Interviewer: What is the target, and where does the binder sit?

Designer: It is an HTH AsnC-type domain-containing protein from Actinomycetota. A 66-residue helical minibinder covers a site made of strand, helix and loop, where hydrophobic side chains lie among charged ones. All structures and binding outcomes here are computed, not measured.

Interviewer: The target sequence is: MGLDSTDRAILRELQRDGRMSYAGLGAAVGLSAPAVRQRVRRLTETGVLQVAGIVDPLALGRPVMALLGIRAGGDLRAVADALAELGEVTRVAVTAGSFQLFAEVACVSARALLDLVEDRVKSIDGVTSCEPFPYFSLHHHTPQIP

The starting binder is: GPDHQNLPLTPSNIEAARDVQEAMRAYTEEGDYEKAKRILRKRIRILKAEGNPAYAIALLYLEALD

Computed backbone of the complex, before any changes:
């Protein structure tokens, strides 16, 4: 991965303000705008940096959030990929234990949550069960876009 | 719509959340939507008797089972 101190300084500035111009970044880290641009391009191309807007699901009209505990067999990578294609799914994890996957979801309604589970998640090849854990209190949440 | 993620963590609300999860499990894992409705109706009655507005969250799930 080979991050130098200048790369780390650029990343910290962008964590604080992802819309900072190359000229602004250059002033902050002691580089010209073209030099910053070249570094940002490399960091983006190698997957170290991703600049994205973060949107609260409640603001998008998706107030019903839940964690789905998913039991599945077979190709768990294929199951995870299928889950990630669902528009309501914000996070997928493959785990070791009673559930082979967890999926965090945000839905427009309780009905939409039930339909998502019954009609779409359970229809994925390899899924044997899907148990929803609706959220009722969310204490710490910093939305991240991959 | 109601804020499903800001329910205060009182003992009564924790019990309500447990019943909502149990009702959803009855529906999704057992295929028993009548059991799910009974759980929710009972919890709604309890919360209304307490004057606890959290009944509105349980009601949203009950209405979703129609």
């Amino acid at each position: 991965m080979g991050l130098d101190s200048t790369d780390r300084a650029i990343l910290r500035e962008l964590q604080r303000d992802g819309r900072m111009s190359y000229a602004g970044l250059g002033a902050a880290v002691g580089l010209s705008a073209p030099a910053v641009r070249q570094r940002v391009r490399r960091l983006t191309e190698t997957g170290v940096l991703q600049v994205a807007g973060i949107v609260d699901p409640l603001a998008l009209g998706r107030p019903v959030m839940a964690l789905l505990g998913i039991r599945a067999g077979g190709d768990l990578r294929a199951v995870a990929d299928a889950l990630a294609e669902l528009g309501e799914v914000t996070r997928v994890a493959v785990t070791a234990g009673s559930f082979q996957l967890f999926a965090e979801v945000a839905c427009v309604s309780a009905r939409a949550l039930l339909d998502l589970v019954e009609d779409r998640v359970k229809s994925i090849d390899g899924v044997t069960s899907c148990e929803p854990f609706p959220y009722f209190s969310l204490h710490h949440h910093t939305p991240q876009i991959p | 719509g109601p804020d499903h993620q800001n329910l205060p963590l009182t003992p009564s609300n924790i019990e309500a959340a447990r019943d909502v999860q149990e009702a959803m499990r009855a529906y999704t894992e057992e295929g028993d939507y009548e059991k799910a409705k009974r759980i929710l109706r009972k919890r709604i009655r309890i919360l209304k008797a307490e004057g606890n507005p959290a009944y509105a969250i349980a009601l949203l799930y009950l209405e979703a089972l129609d």

Each step makes one swap in the working design, the best binder so far. Is there any binding benefit from methionine in place of Gln5?

Designer: No predicted benefit, and no harm. In the binder's opening loop, glutamine hydrogen-bonds to the backbone of target Pro63. Methionine loses that bond, keeps touching target Met65 and reaches Tyr135, while its backbone pairing shifts from target Leu138 to Ser137. The changes seem to cancel, and Gln5 stays.

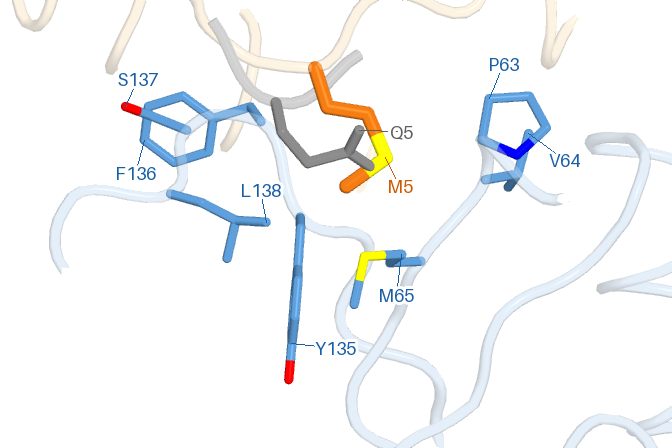
Methionine in place of Gln5 near target Pro63, Met65 and Leu138, with the old side chain gray, the new one orange and target residues blue. These views use one predicted model apiece and draw its polar contacts as dashes; some don't hold up in repeat predictions, and the text doesn't count them.

Interviewer: Does binding get worse or better with glutamate in place of Leu60?

Designer: Better, by prediction. Leucine, on the binder's third helix, only grazes target Ala110. Glutamate rests against it and hydrogen-bonds to its backbone, which a leucine side chain cannot do. That probably explains the gain, and Glu60 is carried forward.

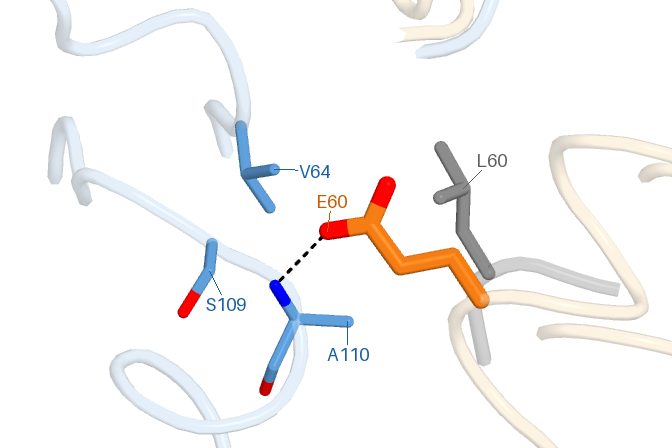
Glutamate in place of Leu60, near target Ser109 and Ala110.

Interviewer: Does valine in place of Gln21 reduce affinity?

Designer: No, predicted affinity holds. This first-helix glutamine hydrogen-bonds to target Glu131 and the Pro132 backbone. Valine keeps only the contact with target Phe133, so those bonds may add little overall. Gln21 remains.

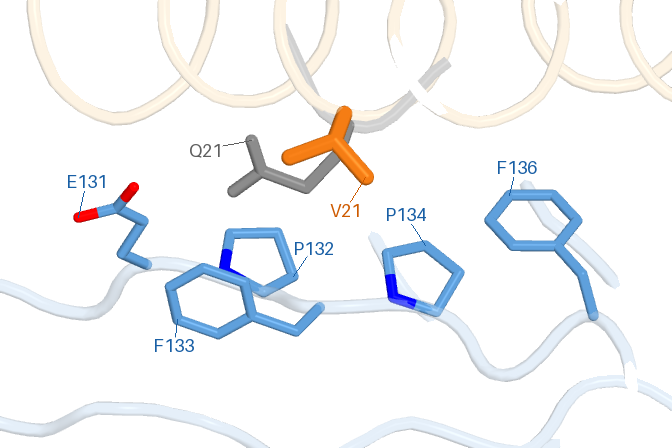
Valine in place of Gln21, near target Glu131, Pro132 and Phe133.

Interviewer: Does glutamine in place of Arg25 enhance affinity over the working design?

Designer: No, modelled affinity is diminished. Arginine's salt bridge from the first helix to target Glu131 becomes a neutral hydrogen bond, and binder Thr28 and Glu29 lose their bonds to the target's Cys130 backbone. The charge appears useful, so Arg25 stays.

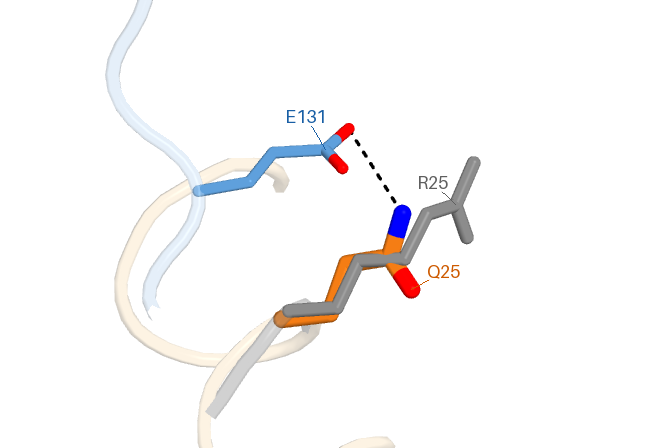
Glutamine in place of Arg25, beside target Glu131.

Interviewer: Would lysine in place of Arg25 outcompete the working design?

Designer: Plausibly not; they are predicted to be evenly matched. Lysine preserves both the packing and the salt bridge with target Glu131, suggesting that either positive side chain serves. Arginine is retained.

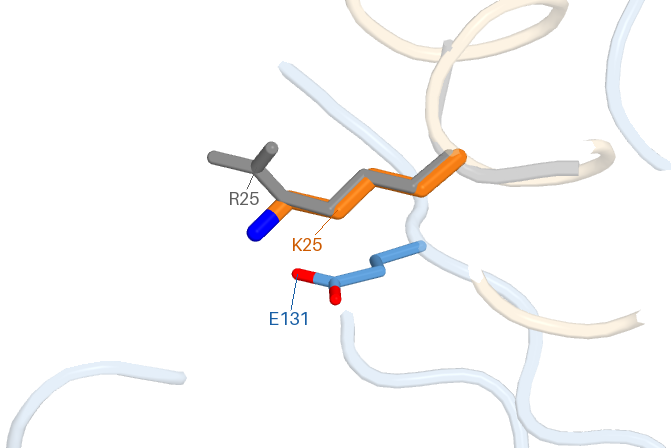
Lysine in place of Arg25, beside target Glu131.

Interviewer: Any benefit from lysine in place of Ala64?

Designer: None; it is a large predicted liability. This third-helix alanine nestles against target Ala110 and Arg111. The lysine variant cannot be placed reliably, so crowding or repulsion from Arg111 is only a guess. Ala64 stays.

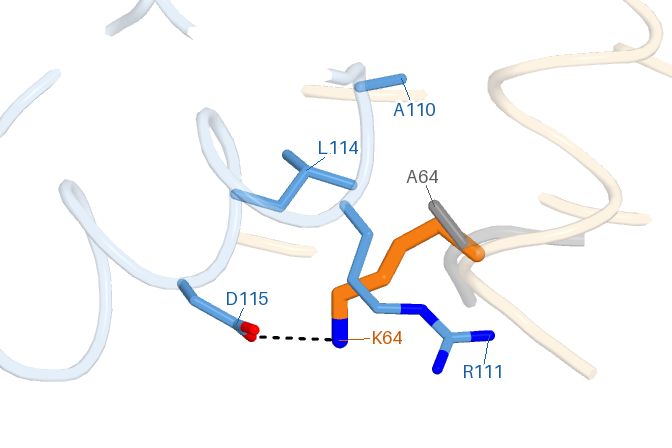
Lysine in place of Ala64, with target Ala110, Arg111 and Leu114.

Interviewer: Is binding worse or better with tryptophan in place of Asn13?

Designer: Far worse, in the predictions. Asparagine, on the first helix, hardly reaches target Phe136. Tryptophan lies against that ring, but binder His4 and Gln5 lose contacts with target Val64, Met65 and Leu138. The added bulk may dislodge the opening loop, and the swap is dropped.

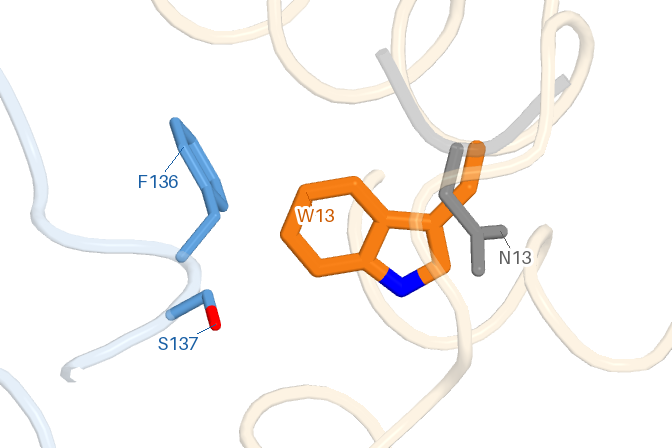
Tryptophan in place of Asn13, near target Phe136 and Ser137.

Interviewer: Does valine in place of Glu29 reduce affinity?

Designer: No, it raises the computed affinity. This first-helix glutamate forms a salt bridge with target Arg71 and bonds to the Cys130 backbone, but sits close to the target's negative Glu131. Valine gives up both bonds and still touches Glu131, while binder Met24 gains contact with target Pro132. Relief of repulsion probably outweighs the losses. Val29 joins the working design.

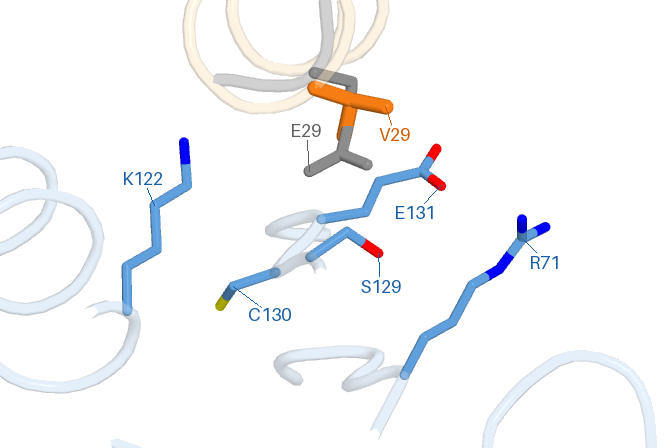
Valine in place of Glu29, near target Arg71, Cys130 and Glu131.

Interviewer: Does arginine in place of Tyr61 enhance affinity?

Designer: No, predicted affinity is greatly diminished. The third-helix tyrosine lies against target Ala110 and Pro134, and with arginine no dependable binding arrangement emerges. A flexible, charged side chain presumably suits this nonpolar patch poorly. Tyr61 stays.

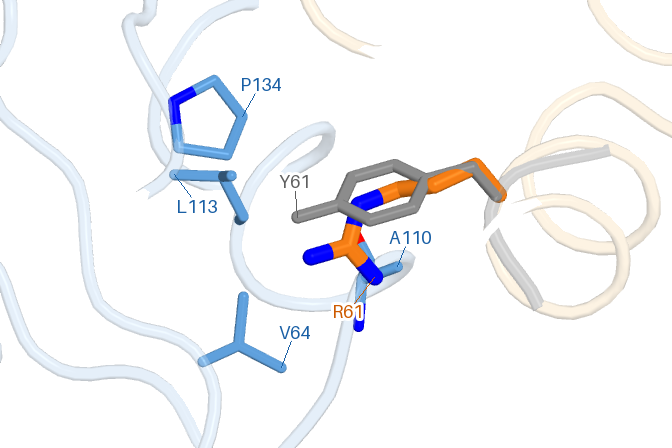
Arginine in place of Tyr61, overlaid on the earlier design's pose near target Ala110, Leu113 and Pro134.

Interviewer: Would glycine in place of Ala64 outcompete the working design?

Designer: No, it is expected to lose. Alanine's packing against target Ala110 and Arg111 gives way to faint contact with Arg111 and Leu114. The methyl group seems to fill useful space, and glycine may also loosen the helix. Alanine is kept.

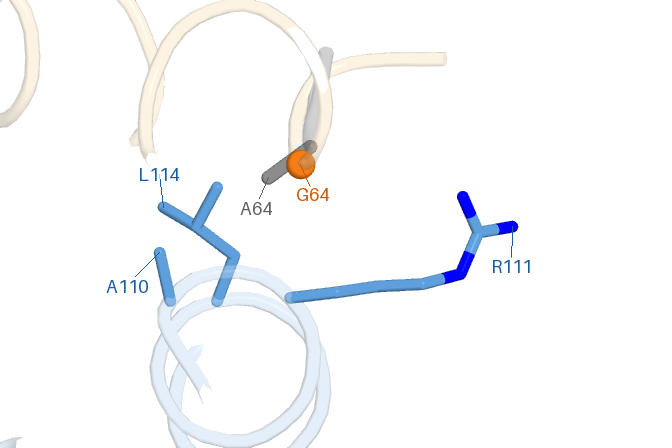
Glycine in place of Ala64, near target Ala110, Arg111 and Leu114.

Interviewer: Any benefit from leucine in place of Val29?

Designer: None; it is a predicted liability. Both touch target Glu131, though with leucine, binder Gln21 loses contact with target Pro134. The contacts explain little, but the more compact valine may fit better, and it stays.

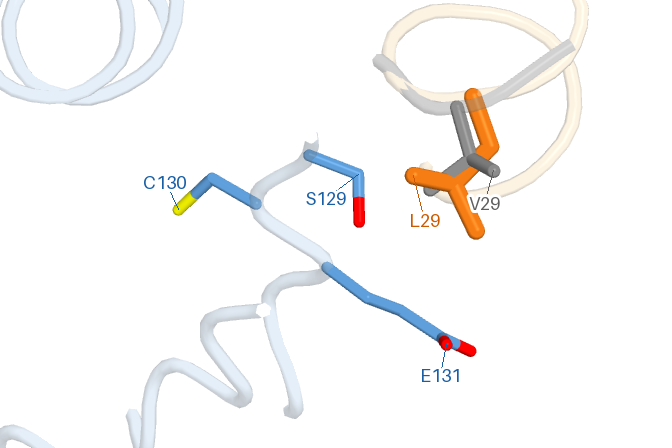
Leucine in place of Val29, near target Cys130 and Glu131.

Interviewer: Does binding get worse or better with tryptophan in place of Tyr61?

Designer: Most likely neither, as modelled. Tryptophan keeps the contacts with target Ala110 and Pro134 and adds Val64, Leu113 and Leu114. An aromatic ring seems to suit this patch, with no reward for a larger one. Tyrosine remains.

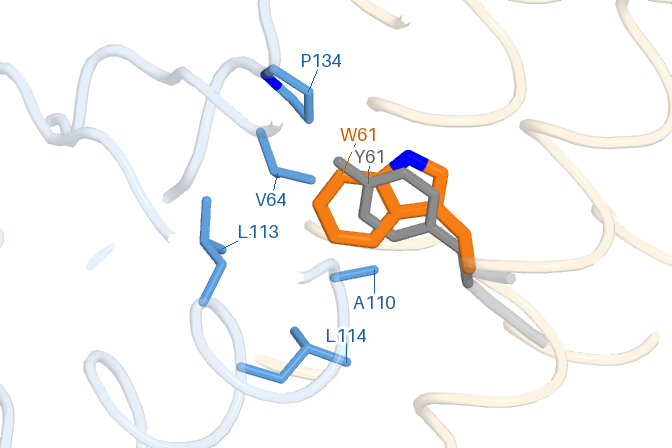
Tryptophan in place of Tyr61, among target Val64, Ala110, Leu113, Leu114 and Pro134.

Interviewer: Does alanine in place of Tyr27 reduce affinity?

Designer: No, predicted affinity rises. The first-helix tyrosine leans on target Leu114 and Glu118, whereas alanine just brushes Glu118. However, Tyr33 on the binder's second helix now hydrogen-bonds to that glutamate, so removing the ring may make room for a better partner. Ala27 is carried forward.

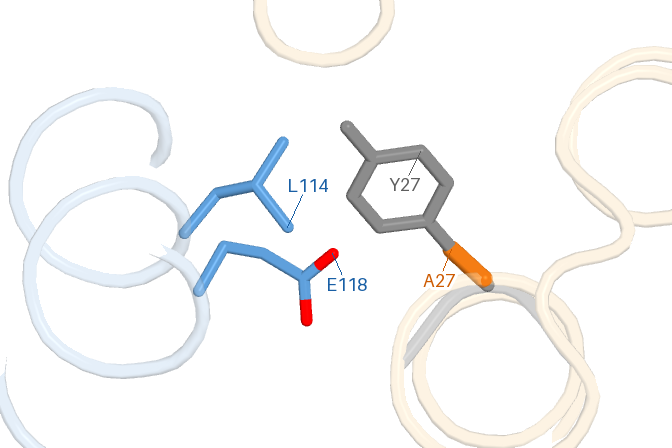
Alanine in place of Tyr27, near target Leu114 and Glu118.

Interviewer: Does tyrosine in place of His4 enhance affinity?

Designer: No, computed affinity is comparable. In the opening loop, histidine touches target Val64, and tyrosine reaches Pro63 as well. That extra contact apparently adds little, so His4 stays.

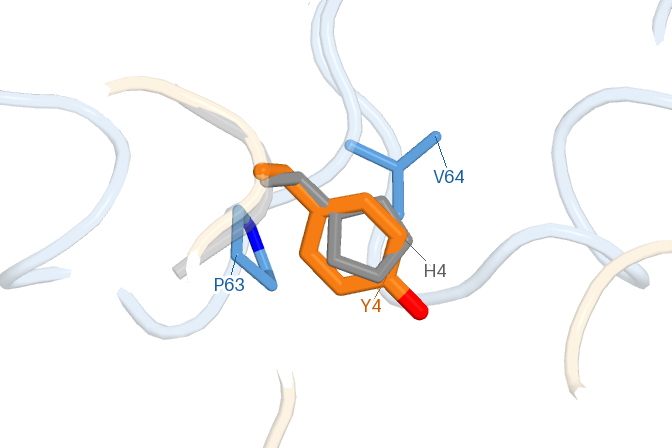
Tyrosine in place of His4, near target Pro63 and Val64.

Interviewer: Would valine in place of Leu7 outcompete the working design?

Designer: Plausibly not; the predictions put them level. Either loop residue rests on target Phe136 and pairs with it backbone to backbone, a bond that needs no particular side chain. Leu7 remains.

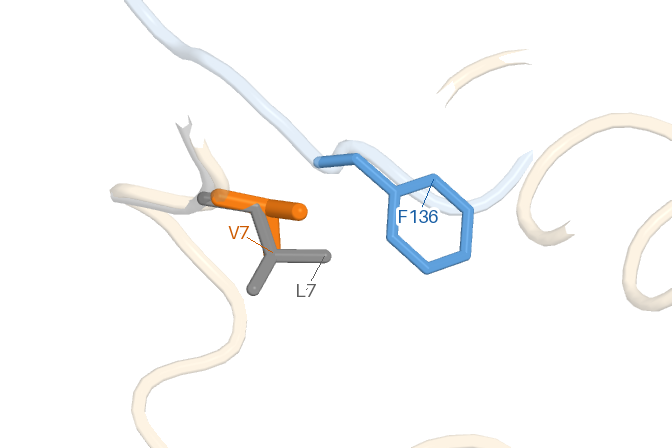
Valine in place of Leu7, beside target Phe136.

Interviewer: Any benefit from leucine in place of Glu60?

Designer: None; going back is a predicted liability. The hydrogen bond to the target's Ala110 backbone disappears, leaving only a glancing contact. This supports the idea that the bond matters, and Glu60 is kept.

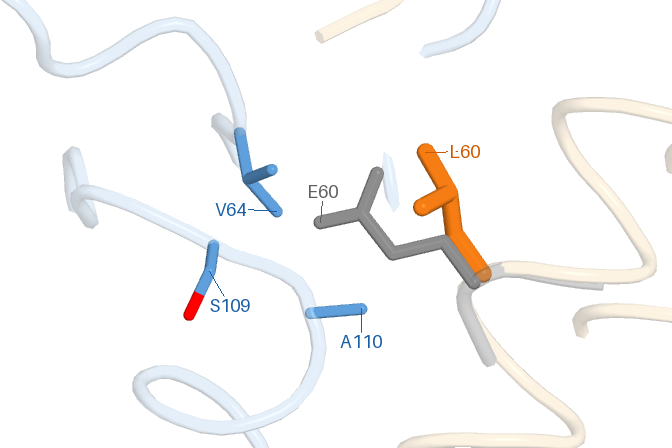
Leucine in place of Glu60, near target Ser109 and Ala110.

Interviewer: Is binding worse or better with tyrosine in place of Thr28?

Designer: Much worse, by prediction. This first-helix threonine sits among target Val117, Glu118 and Pro132, hydrogen-bonding to the target's Cys130 backbone and, through its own backbone, to Lys122. Tyrosine adds contact with target Leu114 but loses both bonds, probably because the ring is too bulky to preserve their geometry. Thr28 stays.

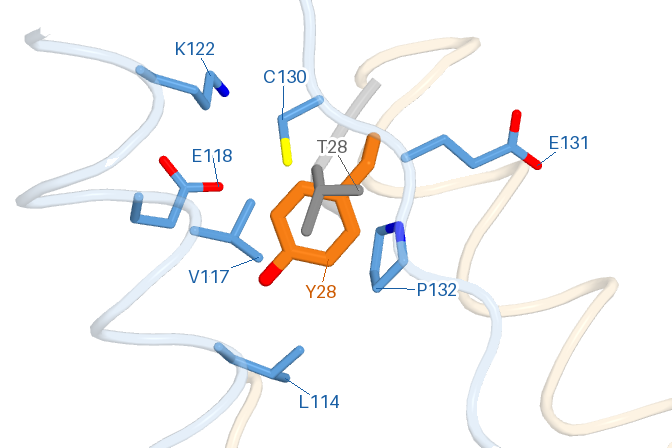
Tyrosine in place of Thr28, near target Leu114, Val117, Lys122 and Cys130.

Interviewer: Does arginine in place of Ala64 reduce affinity?

Designer: Yes, it sharply reduces predicted affinity. Arginine gains a salt bridge with target Asp115 but brings its charge close to target Arg111. Binder Glu60 loses its hold on target Ala110, and binder Glu63 its backbone bond to Arg111. The long side chain may push the helix out of position, and the swap is dropped.

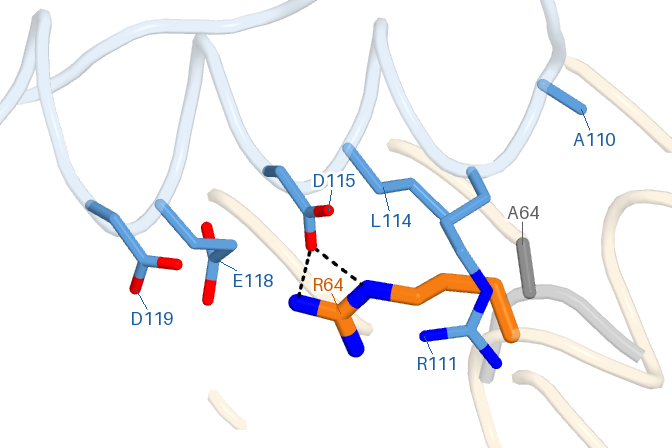
Arginine in place of Ala64, near target Arg111, Leu114 and Asp115.

Interviewer: Does glutamate in place of Ala64 enhance affinity?

Designer: No, expected affinity is greatly diminished. Glutamate keeps alanine's contacts and forms a salt bridge with target Arg111, yet the hydrogen bonds from binder Glu60 and Glu63 vanish again. Since long side chains of either charge fare badly, size is the likelier problem. Ala64 stays.

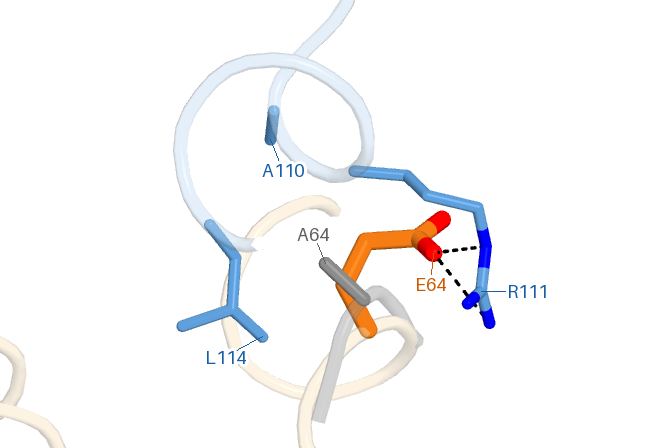
Glutamate in place of Ala64, near target Ala110 and Arg111.

Interviewer: Which design comes out best overall?

Designer: The one with glutamate in place of Leu60, valine in place of Glu29 and alanine in place of Tyr27. It is predicted to bind far better than the start, and its interface is modelled with confidence.

Its sequence is: GPDHQNLPLTPSNIEAARDVQEAMRAATVEGDYEKAKRILRKRIRILKAEGNPAYAIALEYLEALD

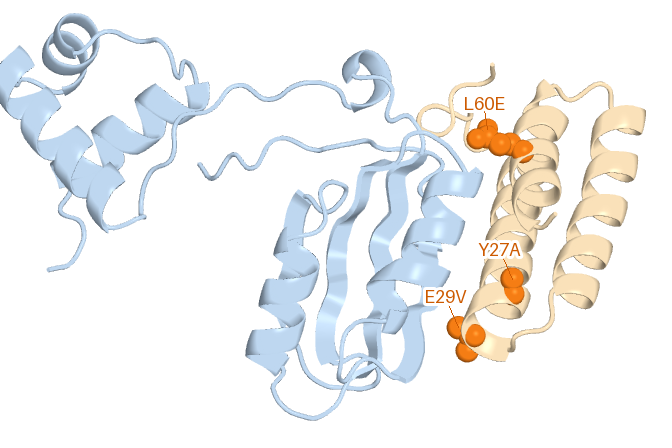
The whole final complex, with the target pale blue, the binder pale orange and the side chains that differ from the start as orange spheres.

Interviewer: What does this target want from a binder?

Designer: On the binder's first helix, the predictions favor a positive side chain at 25, arginine or lysine, facing target Glu131, and a compact, uncharged valine at 29 beside it. They favor threonine at 28, bonded to the target's Cys130 backbone, and alanine at 27, which may let binder Tyr33 reach target Glu118.

On the third helix, they favor glutamate at 60 for the backbone of target Ala110, an aromatic ring at 61 against target Ala110 and Pro134, and alanine at 64. The opening loop pairs with the backbone of target Phe136 and Leu138, and tolerates the swaps tried at binder positions 4, 5 and 7.

They disfavor bulky rings at binder positions 13 and 28, losing the charge at 25, glutamate or leucine at 29, leucine at 60, arginine at 61, and either glycine or long charged side chains at 64. At 13, 28 and 64, a larger side chain can gain a contact while costing existing hydrogen bonds, and predicted binding then falls steeply.